# Fitting a two-helix minibinder to a DUF7674 protein

How do you cover a greasy surface that has charges scattered around it? That is the problem at this site on a DUF7674 domain-containing protein from Actinomycetes. Tryptophans, leucines and alanines invite nonpolar packing, while nearby glutamates and an arginine need either water or a polar partner.

Every structure and outcome here is predicted, and none rests on a binding measurement.

The target sequence is: MIISRAPVGAPSWWPDLLRGNGILADRDGRELAAWTALAGPAAEFPLALRLAALARALAAHLSEVDVEHRRRLFEILERVFVTGSEYDAAAVATGFFEALLNAWDRGFPLRAVWSQLGPESRAYCLAWNELSGMDSPEWMYEGDVGR

The starting binder, 67 residues long, is: MSKEEAIEKIEEYLSDFLNVFNALIKEYDKEIKKGGKDSPEAKKLKKYIEEEKDAFIQFIINVLERL

Co-folded model of the target and the binder:
Amino acid sequence: MIISRAPVGAPSWWPDLLRGNGILADRDGRELAAWTALAGPAAEFPLALRLAALARALAAHLSEVDVEHRRRLFEILERVFVTGSEYDAAAVATGFFEALLNAWDRGFPLRAVWSQLGPESRAYCLAWNELSGMDSPEWMYEGDVGR
Amino acid sequence: MSKEEAIEKIEEYLSDFLNVFNALIKEYDKEIKKGGKDSPEAKKLKKYIEEEKDAFIQFIINVLERL
């Protein structure tokens, strides 16, 4: 599939991503409103930026996001990596996970959610650390050893 | 939205665009070293970078037109 601009509105998997995550849905709605106020009603909100904002919202509100719904969020993102369009997968990687890694640098407890990331999501984070010259702590390699 | 809130959001979105570009350029460099600039993977990343550039330019235009 040829990478193209995001369609007007959210991708088909967007409602499922937020289902059961009321505080994240509220933050997303406010974020879309902020984008629209700055860029105008006709300007599409780039998916990577919308996902970056969602990652920041998750990092800010982790204790308020139910563990089951949080797990499903990461499961959906993993599915986008594996079976989604190249455009969507790139947006998840460069938008959501880069923003989550930036939050980690600023104190977000990434370890607390690491077991919920799927294999492609974890691989991206490890590769990003390597490309960025950052060390990956041991727990990033040990996450699924039966624990 | 207040003027201060608008400036803060503009700065945040500009930072998001730059982070996306940095990530895509790093992946592009990796794919060039792996399979050359004519590889399918490198060509797809170059196209995505161009599309994100167009979105960035349009964002700047829209913000300036609404001042």

The binder's first helix lays Y13 and F17 against target W35 and L49, then runs past target T94 and W128. Its second helix sets F59 on target W35 and A39, and Y48 on target Y87 and A90. Each design below is made from the best one so far, called the parent, and compared with it.

## 1. What does A23V/K44N do?

It ranks far worse. In the parent, A23 on the first helix nestles against target T94 and W128, and K44 on the second forms a salt bridge with target E86. A branched valine may crowd the first spot, and asparagine removes the charge from the second. The new binder cannot be placed reliably, so both explanations are tentative.

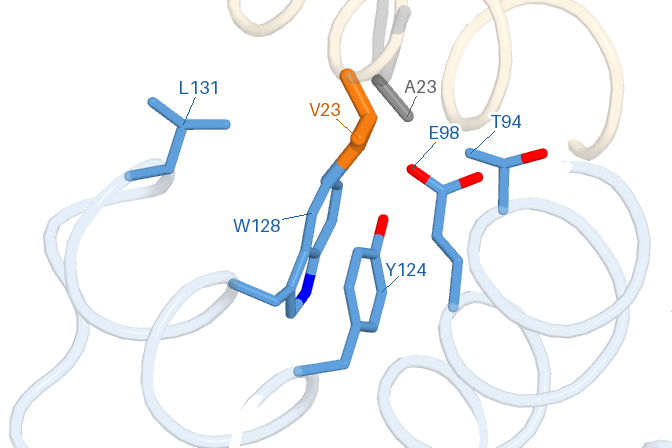
Binder A23V near target T94 and W128, with the old side chain gray, the new one orange and target residues blue. Throughout, dashed lines are the polar contacts of just the one model drawn; the discussion ignores those that don't recur across predictions.

## 2. How does K9M/I10R fare?

The predicted loss is large. These first-helix neighbors have different jobs: K9 pairs with target E31, while I10 leans on target L38. The substitutions reverse that pattern, offering a neutral chain to the acid and a charge to the leucine. That mismatch is a plausible cause, although no dependable binding arrangement emerges to confirm it.

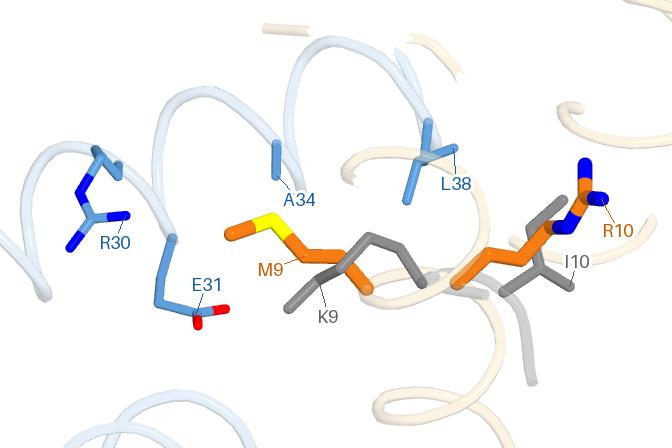
Binder K9M/I10R with target R30, E31, A34 and L38.

## 3. What comes of E27I/V63F?

This design ranks far below the parent. On the first helix, I27 only grazes target Y124, as the glutamate does, and also brushes target L131. On the second, V63 rests against target L38, but the larger F63 hardly meets it. Binder Y13 also loses a hydrogen bond to target E31 and its packing with target E31 and F45, while gaining a bond to the backbone of target W35. The added bulk may disturb how the binder sits.

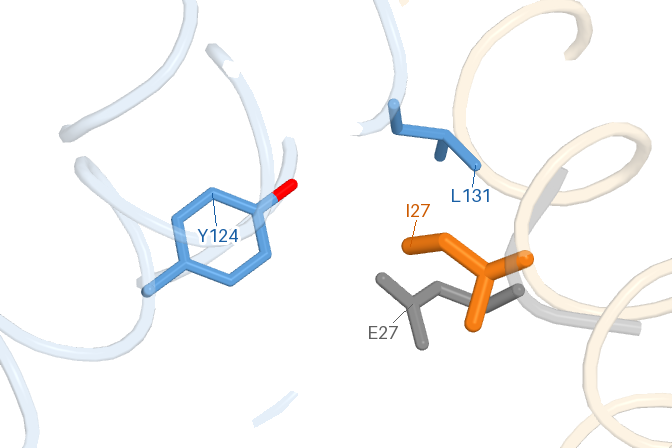
Binder E27I beside target Y124 and L131.

## 4. Does N19A/R66I help or hurt?

It is predicted to impair binding. Position 19, on the first helix, makes only glancing contact with either side chain. R66, late in the second helix, hydrogen-bonds to the backbone of target A37 and lies against target G40, whereas I66 merely skims target A37 and L38. Losing arginine's reach may matter, but the two substitutions cannot be separated.

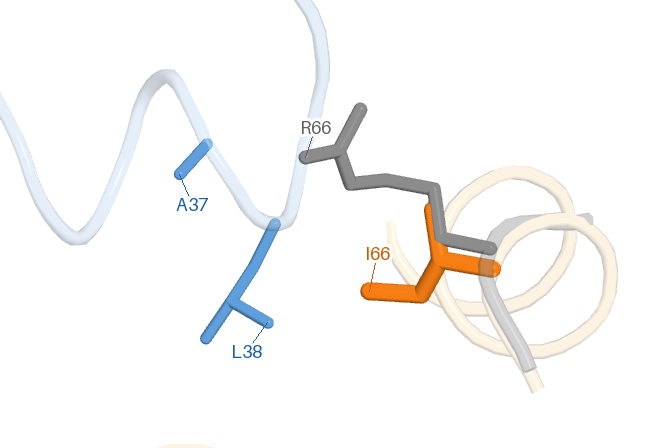
Binder R66I near target A37 and L38, with the old binder laid onto the new pose.

## 5. What about E12D/V63K?

The pair ranks worse. Shortening first-helix E12 to aspartate preserves contact with target R56 but breaks their salt bridge. K63 still meets target L38 and adds a hydrogen bond to its backbone. The whole binder shifts, however: its I10 leaves target L38, and its Y13 loses packing and a hydrogen bond with target E31. Either the shorter acid or a charge beside the leucine could be responsible.

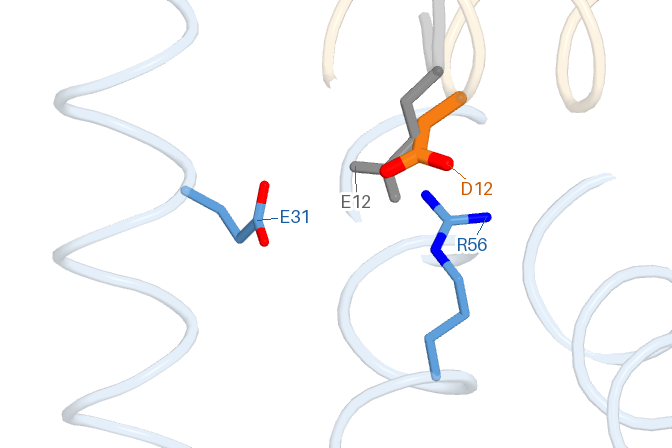
Binder E12D with target E31 and R56.

## 6. Where does Y13F/E27L rank?

It ranks better and becomes the parent. Without the tyrosine hydroxyl, position 13 gives up its hydrogen bonds to target E31, yet the ring stays among target E31, W35, L38 and F45 and trades target L49 for A34. Farther along the helix, L27 settles against target Y124, which the glutamate scarcely reaches. Both spots seem comfortable with nonpolar side chains, which cost less to take out of water, though neither substitution earns the credit alone.

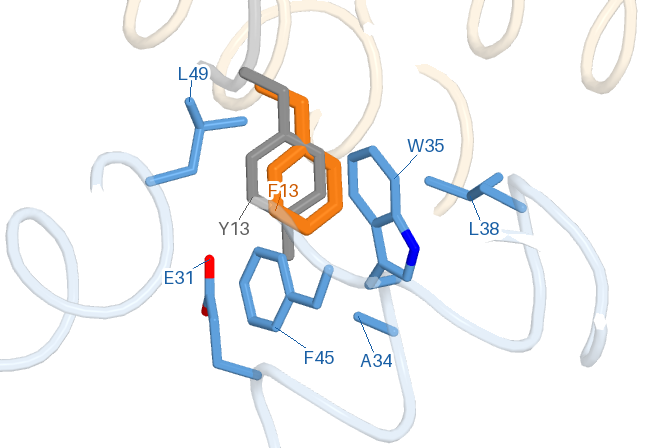
Binder Y13F among target E31, A34, W35, L38, F45 and L49.

## 7. What happens with A23L/L27Y?

The result is a predicted loss. L23 touches the same target residues as the alanine, T94, E98 and W128, while Y27 keeps target Y124 and adds L131. Nearby, binder K26 moves from target W128 to L131, and binder V20 loses target A48. The larger side chains may nudge this stretch of helix out of its preferred fit.

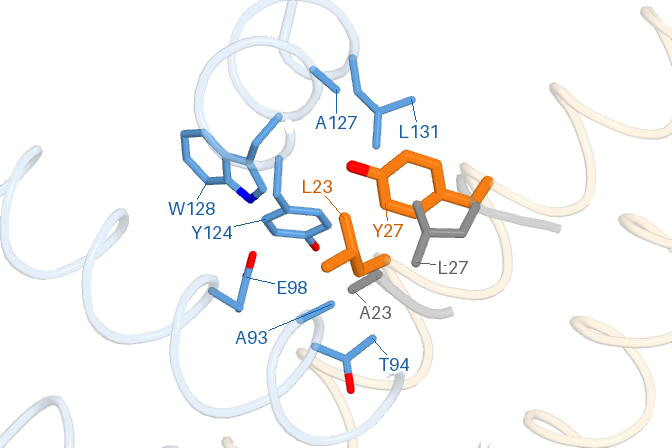
Binder A23L/L27Y with target T94, E98, Y124, W128 and L131.

## 8. How does M1V/F17L compare?

It ranks far worse. In the binder's opening loop, M1 contacts target A34, but valine finds no lasting partner. F17 spans target W35, P46 and L49, of which leucine retains only L49. A broad aromatic face probably covers this nonpolar patch better than a smaller branched chain, although the terminal change may contribute too.

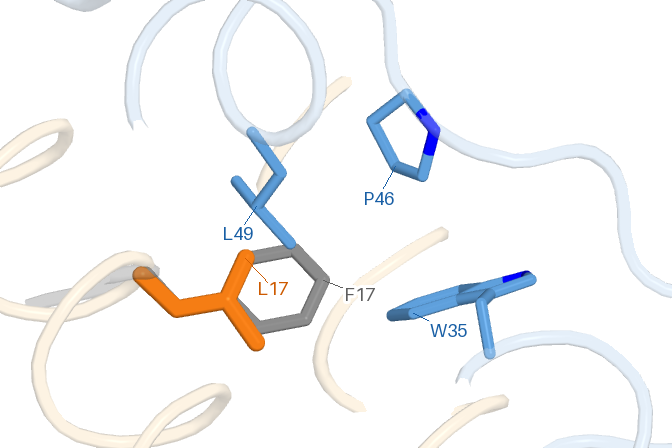
Binder F17L beside target W35, P46 and L49.

## 9. What is the effect of K9T/R66F?

Predicted binding is impaired. K9 gives up its salt bridge with target E31 and its contact with target A34, and R66 gives up its hydrogen bond to the backbone of target A37. Both replacements lie against target L38 instead. Extra packing around that leucine apparently does not repay the loss of the long, positively charged side chains.

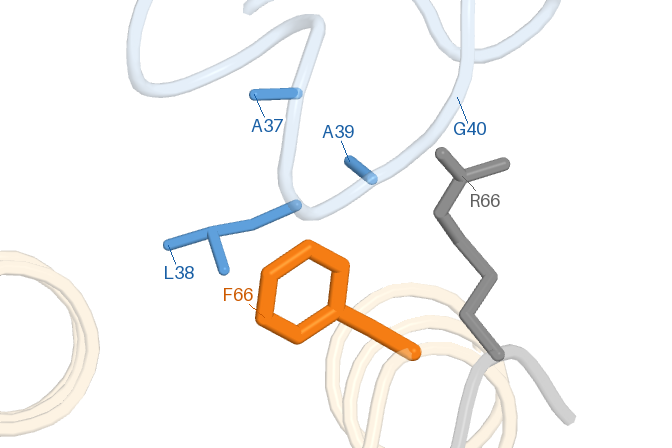
Binder R66F with target A37, L38, A39 and G40.

## 10. What follows from F13L/F59L?

A large predicted loss follows. In the parent, these rings approach target W35 from different helices, with F13 also meeting target L38 and F45, and F59 meeting target A39. The double leucine design has no well-defined position on the target, so its contacts are unknown. Since leucine is also hydrophobic, ring size or shape likely matters at one or both positions.

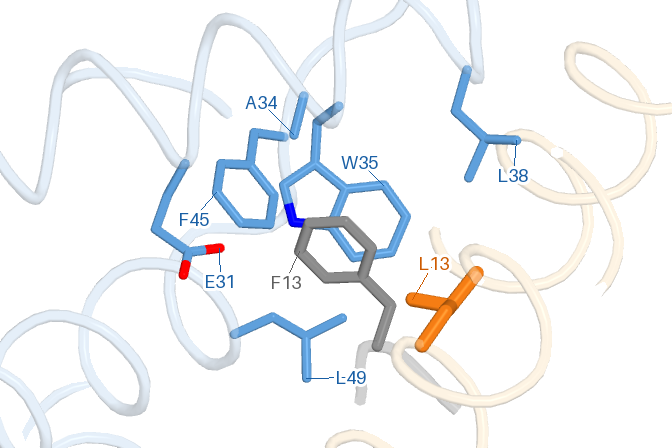
Binder F13L among target E31, A34, W35, L38, F45 and L49.

## 11. Does F17M/K26M help or hurt?

It ranks worse. M17 reaches target W35 and L49 but misses target P46, which phenylalanine covers. On the same helix, M26 keeps the lysine's contact with target W128 and adds L131, while binder D16 slips off target L49. As with leucine at position 17, incomplete coverage of the patch is a reasonable explanation.

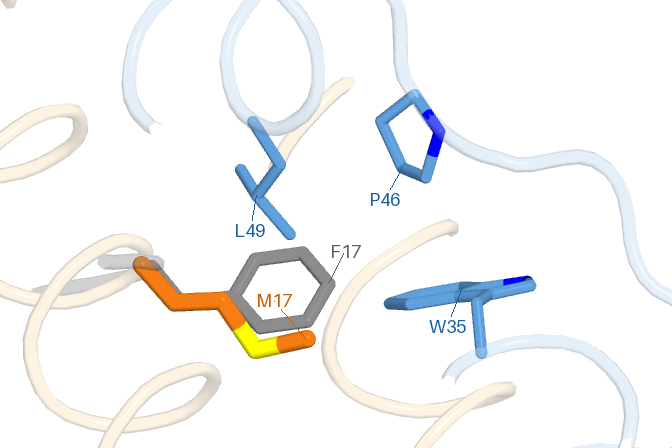
Binder F17M beside target W35, P46 and L49.

## 12. How does E51L/V63A fare?

This second-helix pair is predicted to improve binding, and it is carried forward as the new parent. Position 51 only brushes target Y87, before and after. At position 63, valine's packing against target L38 gives way to a hydrogen bond between the two backbones. Binder F59 now reaches target L38 too, and binder Y48 gains contact with target E86 and a hydrogen bond to the backbone of target Y87.

A small alanine may let the helix settle closer, consistent with the losses in designs carrying phenylalanine or lysine there. Removing the charge at position 51 could also contribute.

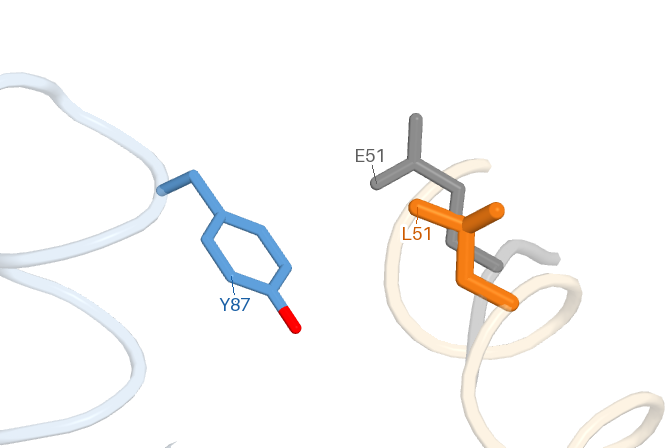
Binder E51L next to target Y87.

## 13. What does K44N/E52N do?

The ranking is essentially unchanged. N44 replaces the salt bridge to target E86 with a hydrogen bond, and second-helix position 52 stays at the fringe of target P46. A neutral polar partner seems sufficient for that glutamate. This points toward A23V as the trouble in design 1, although the parent differs.

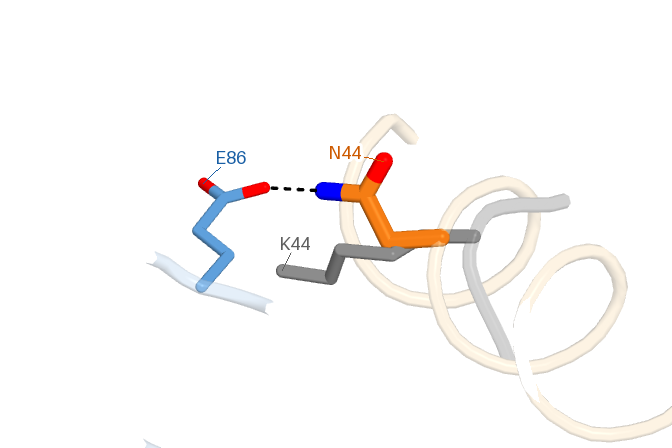
Binder K44N next to target E86.

## 14. What about K44N/N62E?

It ranks about level with the parent. N44 again hydrogen-bonds to target E86. On the second helix, E62 stays against target A39 but loses the asparagine's hydrogen bond to its backbone. Binder Y48 also gives up its bond to target Y87 and its packing with target E86, while picking up target A91. Neither lost hydrogen bond appears essential here.

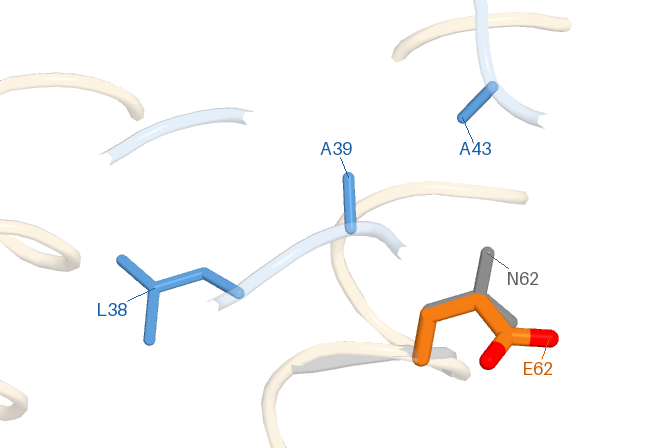
Binder N62E with target L38, A39 and A43.

## 15. Where does A6K/K30H rank?

It lands about where the parent does. Both first-helix substitutions add packing: K6 lies along target L38, which alanine only grazes, and H30 meets target L131, where lysine has no consistent partner. These contacts bring no clear predicted gain, perhaps because they sit at the margins, and the parent is retained.

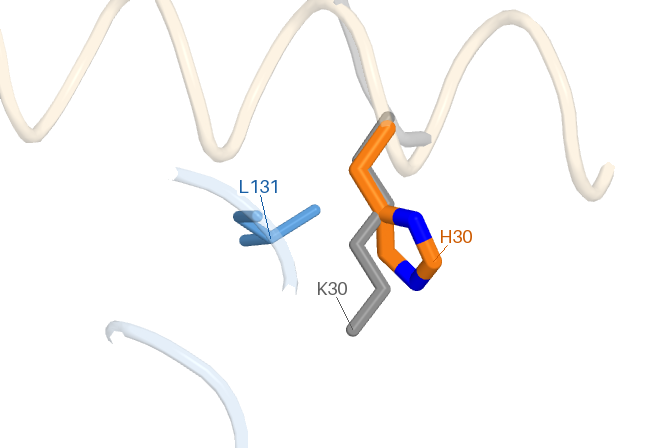
Binder K30H next to target L131.

## 16. What comes of A6K/E52N?

Predicted binding holds steady. K6 again reaches target L38, while N52 gives up the glutamate's faint contacts with target P46, L49 and Y87. Each substitution has now appeared in two neutral pairs, suggesting that both are tolerated, but neither is carried forward.

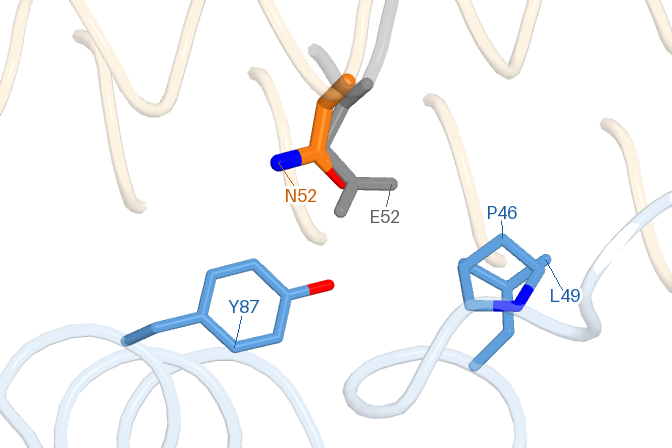
Binder E52N with target P46, L49 and Y87.

## 17. What happens with F17L/A23K?

The design ranks far worse. It removes the ring that spans target W35, P46 and L49, and puts a long, charged chain where alanine fits against target T94, E98 and W128. Lysine could in principle pair with that glutamate, but no trustworthy complex is predicted. Reduced coverage and crowding would fit the earlier results at these positions.

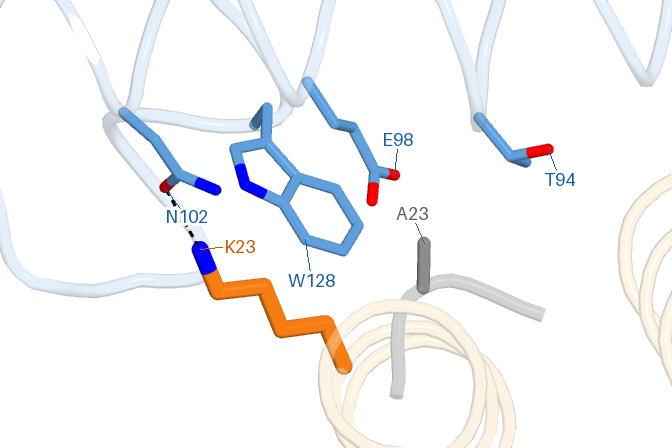
Binder A23K with target T94, E98, N102 and W128.

## What does this target want from a binder?

The best overall is design 12, which carries Y13F/E27L/E51L/V63A. It ranks far better than the start, and its interface is predicted with confidence.

Its sequence is: MSKEEAIEKIEEFLSDFLNVFNALIKLYDKEIKKGGKDSPEAKKLKKYIELEKDAFIQFIINALERL

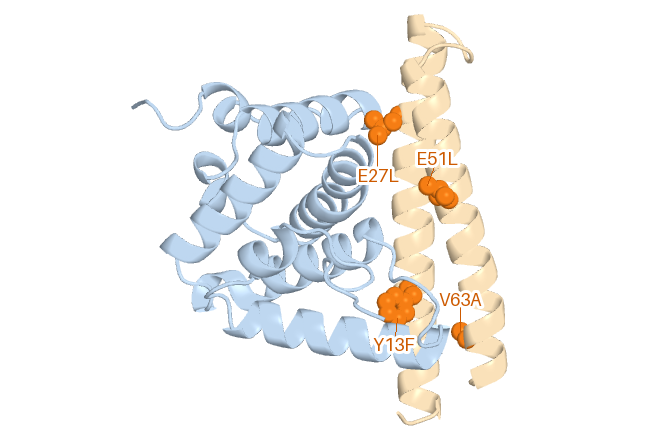
The whole final complex, with the target pale blue, the binder pale orange and side chains that differ from the start as orange spheres.

The predictions favor an aromatic core, with binder F13, F17 and F59 gathered around target W35 and its nonpolar neighbors. Every design that trades one of these rings for leucine or methionine ranks lower. They also favor alanine at binder position 23, facing target T94 and W128, and at position 63, facing target L38. Binder L27 against target Y124 and binder Y48 against target Y87 extend the packing. Because substitutions come in pairs, these individual preferences are inferences.

Around that core, the favored design keeps salt bridges from binder K9 to target E31 and from binder D16 to target R56, along with binder I10 and R66 beside target L38. Binder positions 6, 30, 44, 52 and 62 accept the polar alternatives tried with little predicted effect. The predictions argue against shrinking the central rings, enlarging the two alanines, or placing a positive charge at binder position 10 or 63.